# Shaping a nanobody to a Vibrio MarR regulator

How can a binder cover hydrophobic side chains that lie among polar and positively charged ones? Burying the first is favorable, but burying the others without partners is costly. This is the problem posed by our target, a MarR family winged helix-turn-helix transcriptional regulator from Vibrio, at a site made of helices, strands and a loop.

Target sequence: MNARQLRHYSRQAVRFLGMLDKQCGDVALTPVQAHALGEIQLQPSTINQLAQQLNVDKSNASRTVTGLIKLGLVESIENPKDKRSQLVAITEQGQQALSQLDQQQNHFFEQLLTQLDDSEQEQLKLGL

Starting nanobody: QVQLVESGGGLVQAGGSLRLSCAASGSIFSILLQGWYRQAPGKQRELVAAIDDDGDIDYADSVKGRFTISRDNAKNTVYLQMNSLKPGDTAVYYCNLAIEDGDNLYAYWGQGTQVTVSS

This is the structural model for those sequences.
């Protein structure tokens, strides 16, 4: 994969991810919400940890999580290491929403990978 | 640290009305979200109505025009006025409160109140 190809596919990925919240017409996740949901699925997280993972300020992280709570996709739980702090954890409904989003994104990236031969795909996997 | 108590549920005939209340007690700090959710037997809990800290209100499509969410911040209470009730509105209704205290976000749920709409 050359630099021109990487730039091309990066632009396509940005456009695709930016369009996801408009395709369903109902309740759709913004890119920040989808990213947050993925991070929370990997591990329950504090608001500060999410702000760092999302590269946003604390206020934006709180607003993002509040939107996910409103959608029923995440919940707060007591931090087992510190009873006075809270973690944001994914719900069963959140897991289902993330699985559906992953299927849409996998379809896009599968089409992107058709631009690579077997050797190029193997090098991409090793570099990840 | 915060407790939510729903009230106002019950049995009502189709076309009737009910008003649910959710009173919050305890240490109530910056309110981010107040909402009503419902769960029918064998179904997932779904959003009915919510108010955020900007005052923006969201309703489920199935209740728009029939239900109205409101709040009385002096009493730490949120209400759901349910008009033109249908048998499909039968569910346990839960109140939800999300608050922020420093770096922590807390989401609380009530125990639920049964609403039954008979034909």
């Amino acid at each position: 994969m050359n630099a021109r190809q990487l730039r091309h596919y990066s632009r396509q990925a940005v456009r695709f991810l930016g369009m996801l919240d408009k395709q369903c017409g109902d309740v759709a996740l913004t890119p920040v919400q989808a990213h947050a949901l993925g991070e929370i699925q990997l591990q329950p997280s504090t608001i500060n940890q999410l702000a760092q993972q999302l590269n946003v300020d604390k206020s934006n992280a709180s607003r993002t999580v509040t939107g996910l709570i409103k959608l029923g996709l995440v919940e707060s739980i007591e931090n087992p290491k510190d009873k006075r702090s809270q973690l944001v954890a994914i719900t069963e409904q959140g897991q289902q929403a993330l699985s559906q989003l992953d299927q849409q994104q996998n379809h896009f990236f599968e089409q992107l990978l058709t631009q690579l031969d077997d050797s190029e795909q193997e090098q991409l996997k090793l570099g990840l | 640290q915060v407790q939510l108590v729903e009230s106002g549920g019950g049995l009502v005939q189709a076309g009737g009305s009910l008003r649910l209340s959710c009173a919050a007690s305890g240490s109530i700090f910056s309110i981010l979200l107040q909402g009503w959710y419902r769960q029918a037997p064998g179904k997932q809990r779904e959003l009915v109505a919510a108010i955020d800290d900007d005052g923006d209100i969201d309703y489920a499509d199935s209740v728009k025009g029939r239900f109205t969410i409101s709040r009385d911040n002096a009493k730490n209470t949120v209400y759901l006025q349910m008009n033109s009730l249908k048998p499909g509105d039968t569910a346990v209704y839960y109140c939800n409160l999300a608050i922020e205290d420093g770096d922590n976000l807390y989401a609380y749920w009530g125990q639920g109140t049964q609403v039954t709409v008979s034909s």

Every structure and binding effect here is computed, and none is measured. Residues are numbered sequentially along each chain, without an antibody numbering scheme. All replacements are in the binder, and each variant is built from and compared with the current lead, initially the starting nanobody.

## 1. Y106H

Y106, in CDR3, rests against target Q86 and hydrogen-bonds to the backbone of target R84. How does Y106H alter the interaction?

Result: The predicted interaction is greatly diminished. No reliable binding pose emerges, perhaps because histidine's smaller, more polar ring is a poor substitute against Q86.

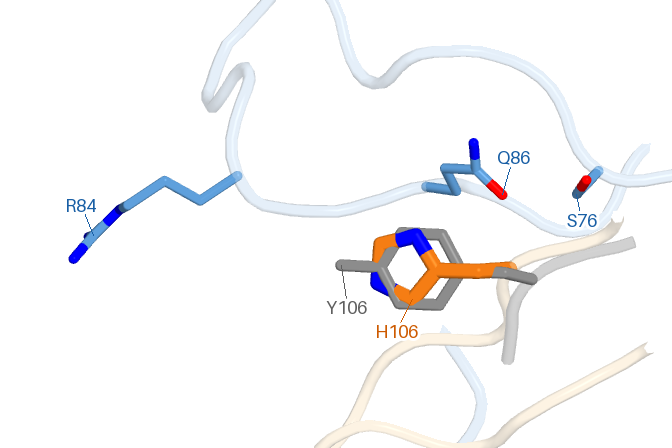
Y106H beside target S76, R84 and Q86, with the old side chain gray, the new one orange and target residues blue. Only one of the repeated predictions is pictured each time, with dashes for its possible hydrogen bonds; the discussion ignores those that don't recur across predictions.

## 2. L105T

CDR3 residue L105 nestles among target I47, V65 and I69. Suppose L105T is introduced: what happens to binding?

Result: Predicted binding decreases sharply, and the binder's placement becomes uncertain. Threonine is shorter and carries a hydroxyl, so it probably covers this hydrophobic patch poorly.

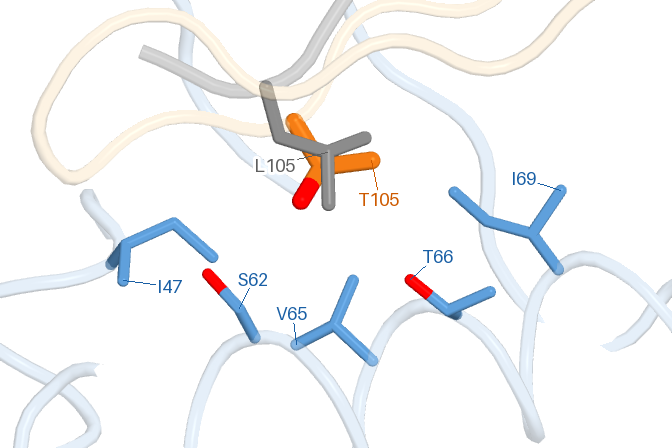
L105T, overlaid on the earlier pose, near target I47, V65 and I69.

## 3. L105R

Would L105R, replacing the leucine that touches target I47, V65 and I69, strengthen the binder's grip?

Result: No, the modelled grip is far weaker, with no dependable pose. Arginine likely brings a charge into surroundings that cannot compensate for its lost water.

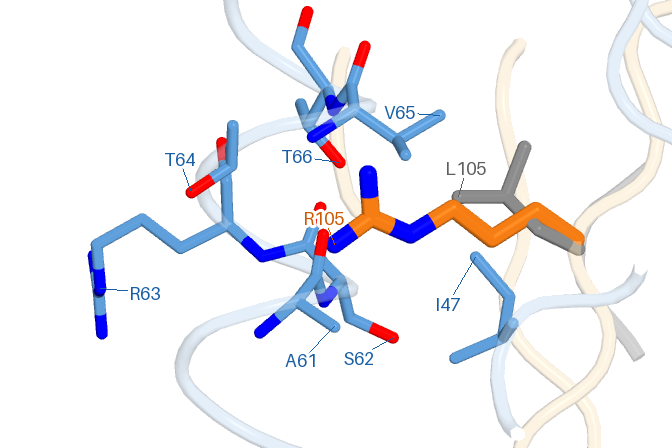
L105R, overlaid on the earlier pose, near target I47, S62, V65 and T66.

## 4. L105F

What is the likely effect of L105F, which offers an aromatic ring to the same three target residues?

Result: A large loss in binding is predicted, again without a settled pose. Hydrophobicity alone seems insufficient: a broad, rigid ring may not fit where branched leucine does.

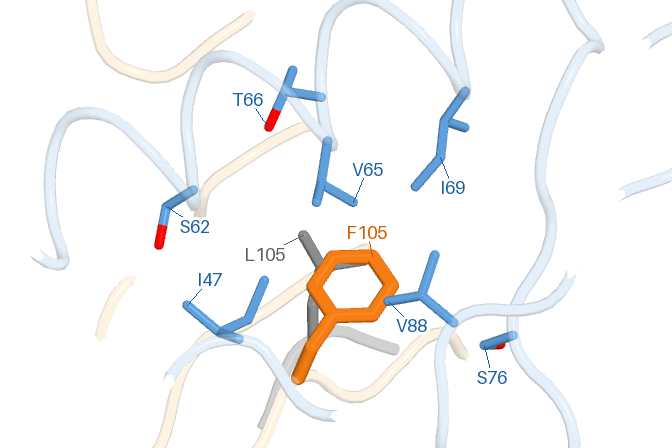
L105F among target I47, V65, I69 and S76.

## 5. A50E

A50, in CDR2, lies against target K70. Does A50E improve complementarity?

Result: No, predicted binding worsens greatly, leaving no trustworthy pose. Glutamate could in principle pair with lysine, but there may be little room here, and binder D58 already supplies a negative partner.

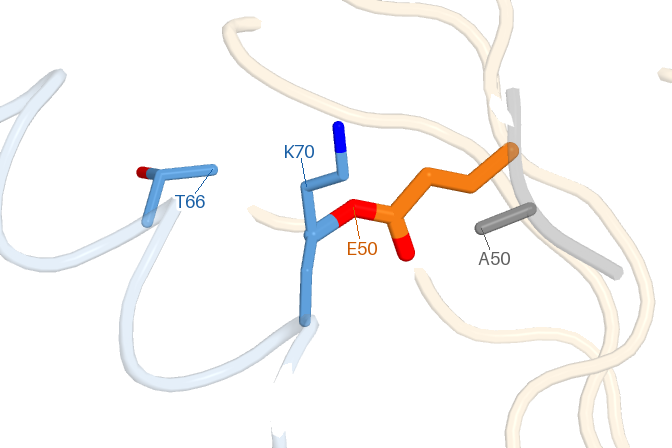
A50E near target T66 and K70.

## 6. A50L and Y106F

Binder A50 touches target K70, while binder Y106 meets target Q86 and the R84 backbone. How do A50L and Y106F together alter the interaction?

Result: The computed interaction is much diminished, and the pose is unresolved. Leucine may crowd K70, and phenylalanine lacks tyrosine's hydroxyl, but their effects cannot be separated.

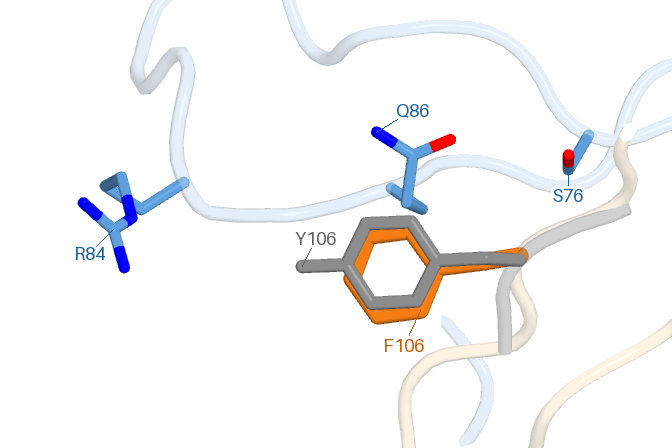
Y106F, overlaid on the earlier pose, near target S76, R84 and Q86.

## 7. G102D

The backbone of G102, in CDR3, hydrogen-bonds to target K58. What happens to binding with G102D?

Result: Predicted binding falls steeply, with no convincing placement on the target. Glycine permits backbone angles that other residues disfavor, so aspartate may distort the loop despite its attractive charge.

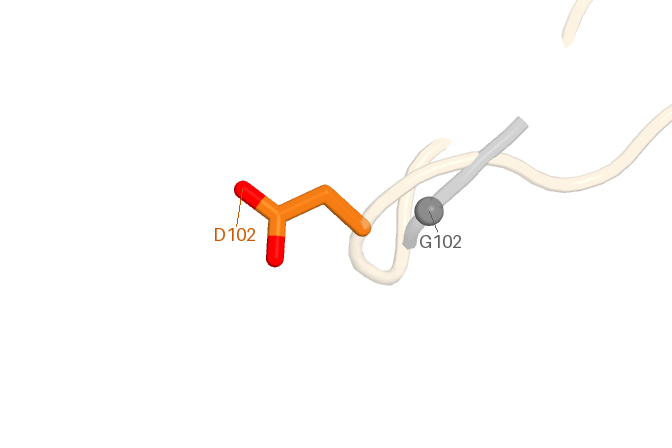
G102D, with no target residue close enough to be drawn.

## 8. L33K

L33, in CDR1, leans on target T66 and K70. Would L33K strengthen the grip?

Result: No, the predicted grip weakens severely, and no clear pose remains. The replacement probably spoils nonpolar packing while placing a positive charge beside the target's lysine.

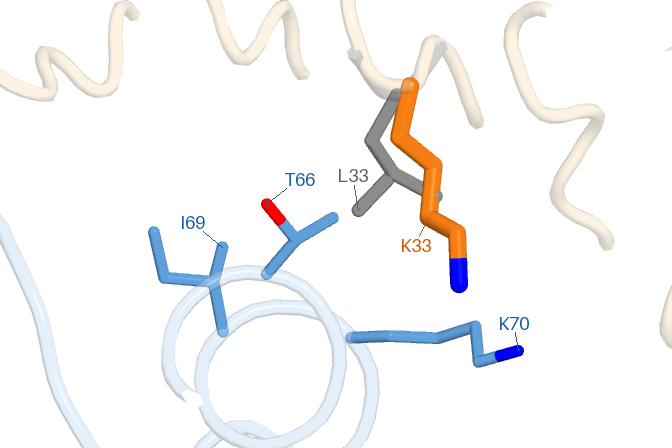
L33K, overlaid on the earlier pose, near target T66, I69 and K70.

## 9. E100Q

E100, in CDR3, hydrogen-bonds to target S62. What is the likely effect of E100Q?

Result: Likely no real change in binding, so the current lead stays. Glutamine keeps the S62 bond, although binder G102 loses its backbone bond to target K58. A neutral amide apparently serves S62 about as well as a carboxylate.

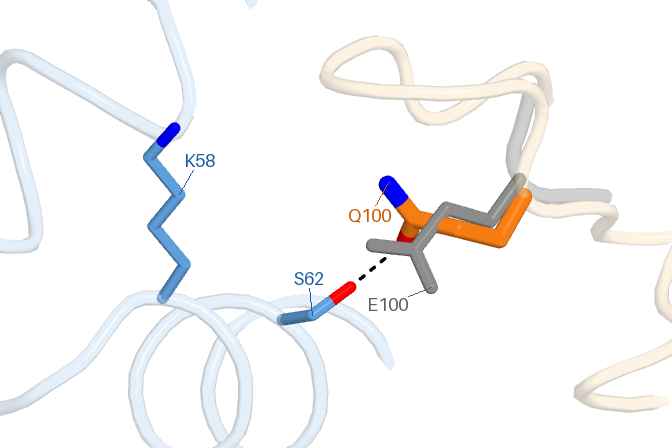
E100Q beside target K58 and S62.

## 10. D58S and L105K

CDR2 residue D58 forms a salt bridge with target K70, and binder L105 sits against target I47, V65 and I69. Do D58S and L105K improve complementarity?

Result: No, computed binding is far worse, and the pose is in doubt. Serine cannot make the salt bridge, and lysine brings charge to the hydrophobic patch. Either could be responsible.

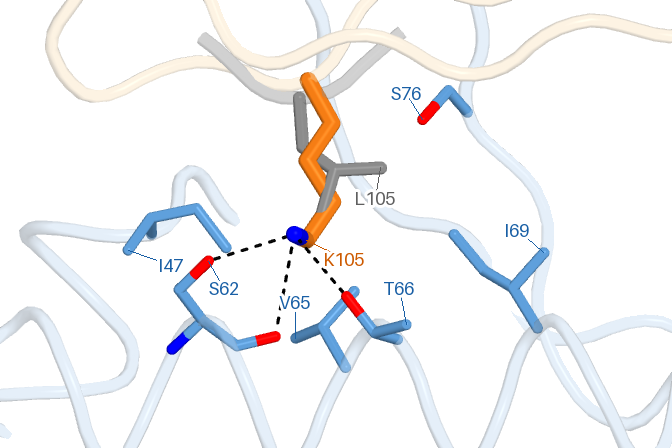
L105K near target I47, V65, T66 and I69.

## 11. D56R

D56, in CDR2, has no lasting contact with the target. How does D56R alter the interaction?

Result: The predicted interaction is enhanced, and this variant becomes the current lead. Arginine makes no persistent contact either, so the contacts do not explain the gain.

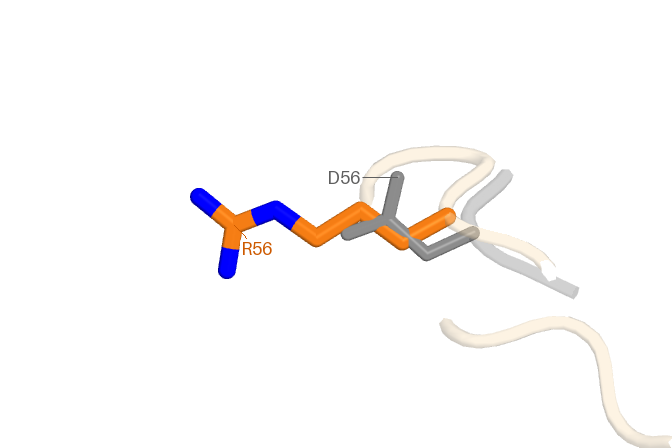
D56R, with no target residue close enough to be drawn.

## 12. Y106H

With D56R in place, binder Y106 still lies against target Q86. What happens to binding if Y106H is introduced now?

Result: Predicted binding decreases greatly. Histidine still touches Q86, so the contacts alone do not account for the loss. Tyrosine's larger ring may pack better or help support CDR3.

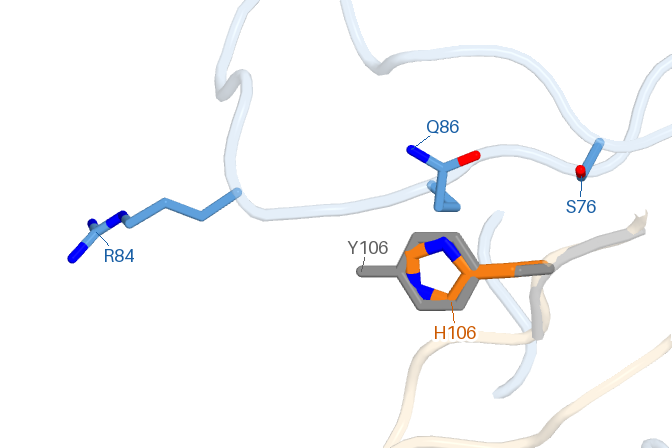
Y106H near target S76, R84 and Q86.

## 13. N104Q

N104, in CDR3, hydrogen-bonds to the backbones of target R84 and Q86 and packs against S85 and Q86. Would N104Q strengthen the grip?

Result: No, predicted binding stays roughly where it was, and the replacement is dropped. Glutamine keeps the S85 packing and the Q86 backbone bond but gives up the rest. This spot appears to tolerate a longer amide.

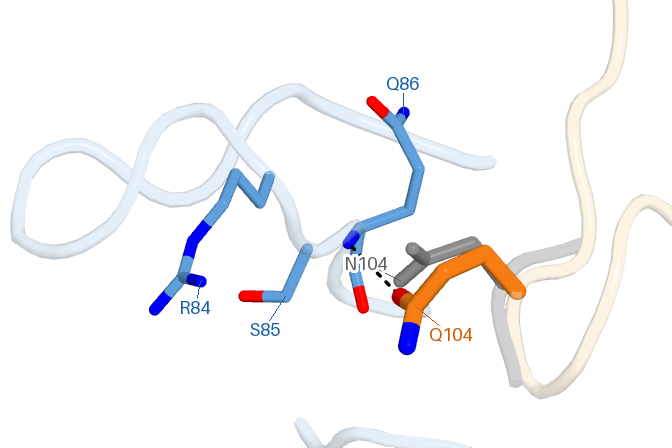
N104Q beside target R84, S85 and Q86.

## 14. D52W and I57T

Neither D52 nor I57, both in CDR2, touches the target consistently. What is the likely effect of D52W with I57T?

Result: A gain in binding is predicted, and both replacements join the current lead. Tryptophan settles against target T66 and G67, while threonine stays out of regular contact. Binder L105 gains a backbone hydrogen bond to target S76 as binder A107 loses one, and framework Q44 loses its bond to target Q96.

A broad ring plausibly suits the helix surface left open by glycine, but neither replacement is tested alone.

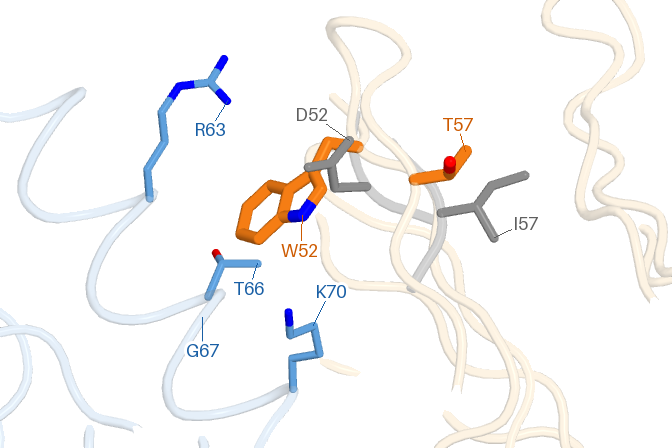
D52W and I57T, shown with target R63, T66, G67 and K70.

## 15. D103G

D103, in CDR3, hydrogen-bonds to target N48 and meets target K58 through both packing and a salt bridge. Does D103G improve complementarity?

Result: No, predicted binding is essentially unchanged, and aspartate is retained. Glycine loses those contacts and only grazes target I47. The polar bonds may do little more than repay the cost of displacing water.

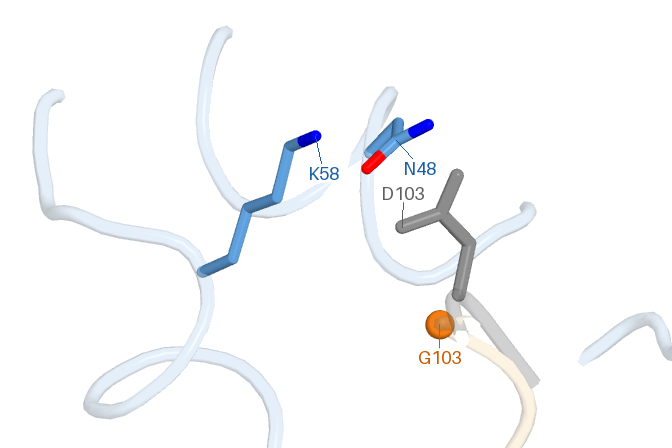
D103G near target N48 and K58.

## 16. A98V

A98, in CDR3, just brushes target T66. How does A98V alter the interaction?

Result: The modelled interaction is enhanced, making this variant the current lead. Valine packs against T66, while binder L105 trades its contact with target I69 for one with S62. The added methyl groups probably fill a small gap.

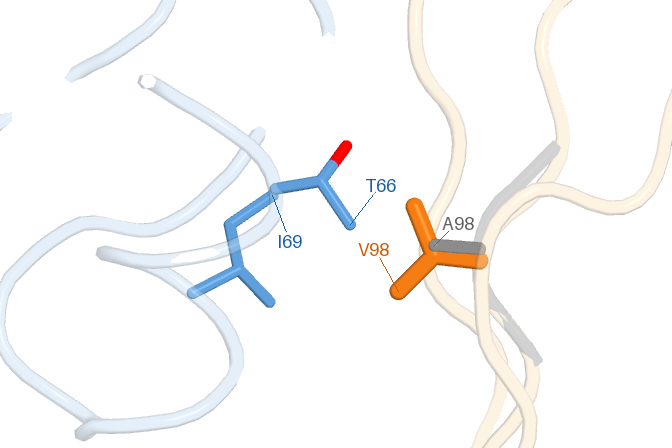
A98V near target T66 and I69.

## 17. W52Y and L105M

Binder W52 covers target T66 and G67. Binder L105 contacts target I47, S62 and V65, with a backbone bond to S76. What happens to binding with W52Y and L105M?

Result: Predicted binding decreases, so the current lead stands. Tyrosine packs against T66 and K70 and hydrogen-bonds to K70, but leaves G67. Methionine keeps I47, V65 and the S76 bond, exchanging S62 for T66. Binder V98 shifts from target T66 to I69. The rearranged packing may be less snug, though neither replacement can be singled out.

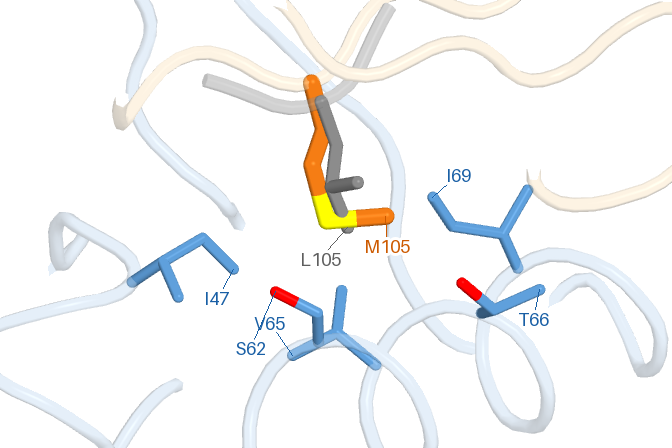
L105M among target I47, S62, V65, T66 and I69.

## 18. L105S

Would L105S strengthen the grip, replacing the leucine that meets target I47, S62, V65 and S76?

Result: No, the predicted grip is much weaker, and no credible pose is found. Small, polar serine probably leaves the hydrophobic patch unfilled.

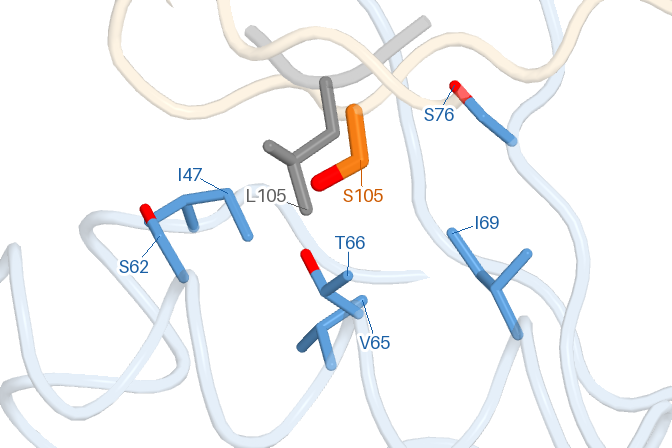
L105S, overlaid on the earlier pose, near target I47, S62, V65 and S76.

## What this target wants

The best design is variant 16, carrying D52W, D56R, I57T and A98V. Its predicted binding is far better than the starting nanobody's, and its interface is modelled with confidence.

Final nanobody: QVQLVESGGGLVQAGGSLRLSCAASGSIFSILLQGWYRQAPGKQRELVAAIWDDGRTDYADSVKGRFTISRDNAKNTVYLQMNSLKPGDTAVYYCNLVIEDGDNLYAYWGQGTQVTVSS

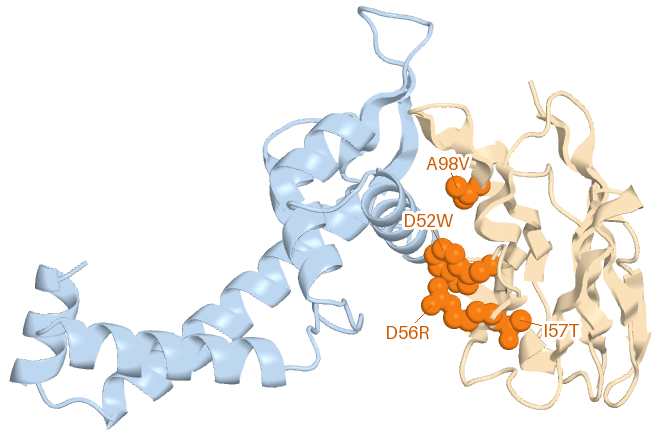
The final complex, with the target pale blue, the binder pale orange and side chains that differ from the start as orange spheres.

The predictions favor close nonpolar packing along the target's helical surface. Binder L105 fits against target I47, S62 and V65, and every variant replacing it fares worse. Binder L32, L33, W52 and V98 surround target T66. Valine outperforms alanine at 98, while tryptophan at 52 is favored in combination with T57.

Target K70 is enclosed by binder L33, Y37, L47 and A50 and paired with D58. Here the predictions favor keeping alanine at 50 and leucine at 33. Elsewhere they favor binder G102, Y106 against target Q86, and R56, whose benefit remains unexplained.

The polar contacts at binder positions 100, 103 and 104 look more forgiving, accepting glutamine, glycine and glutamine respectively. The predictions argue against polar, charged or aromatic residues at 105, lysine at 33 and histidine at 106. They also warn against adding an acid at 50 or 102 simply because a target lysine is nearby.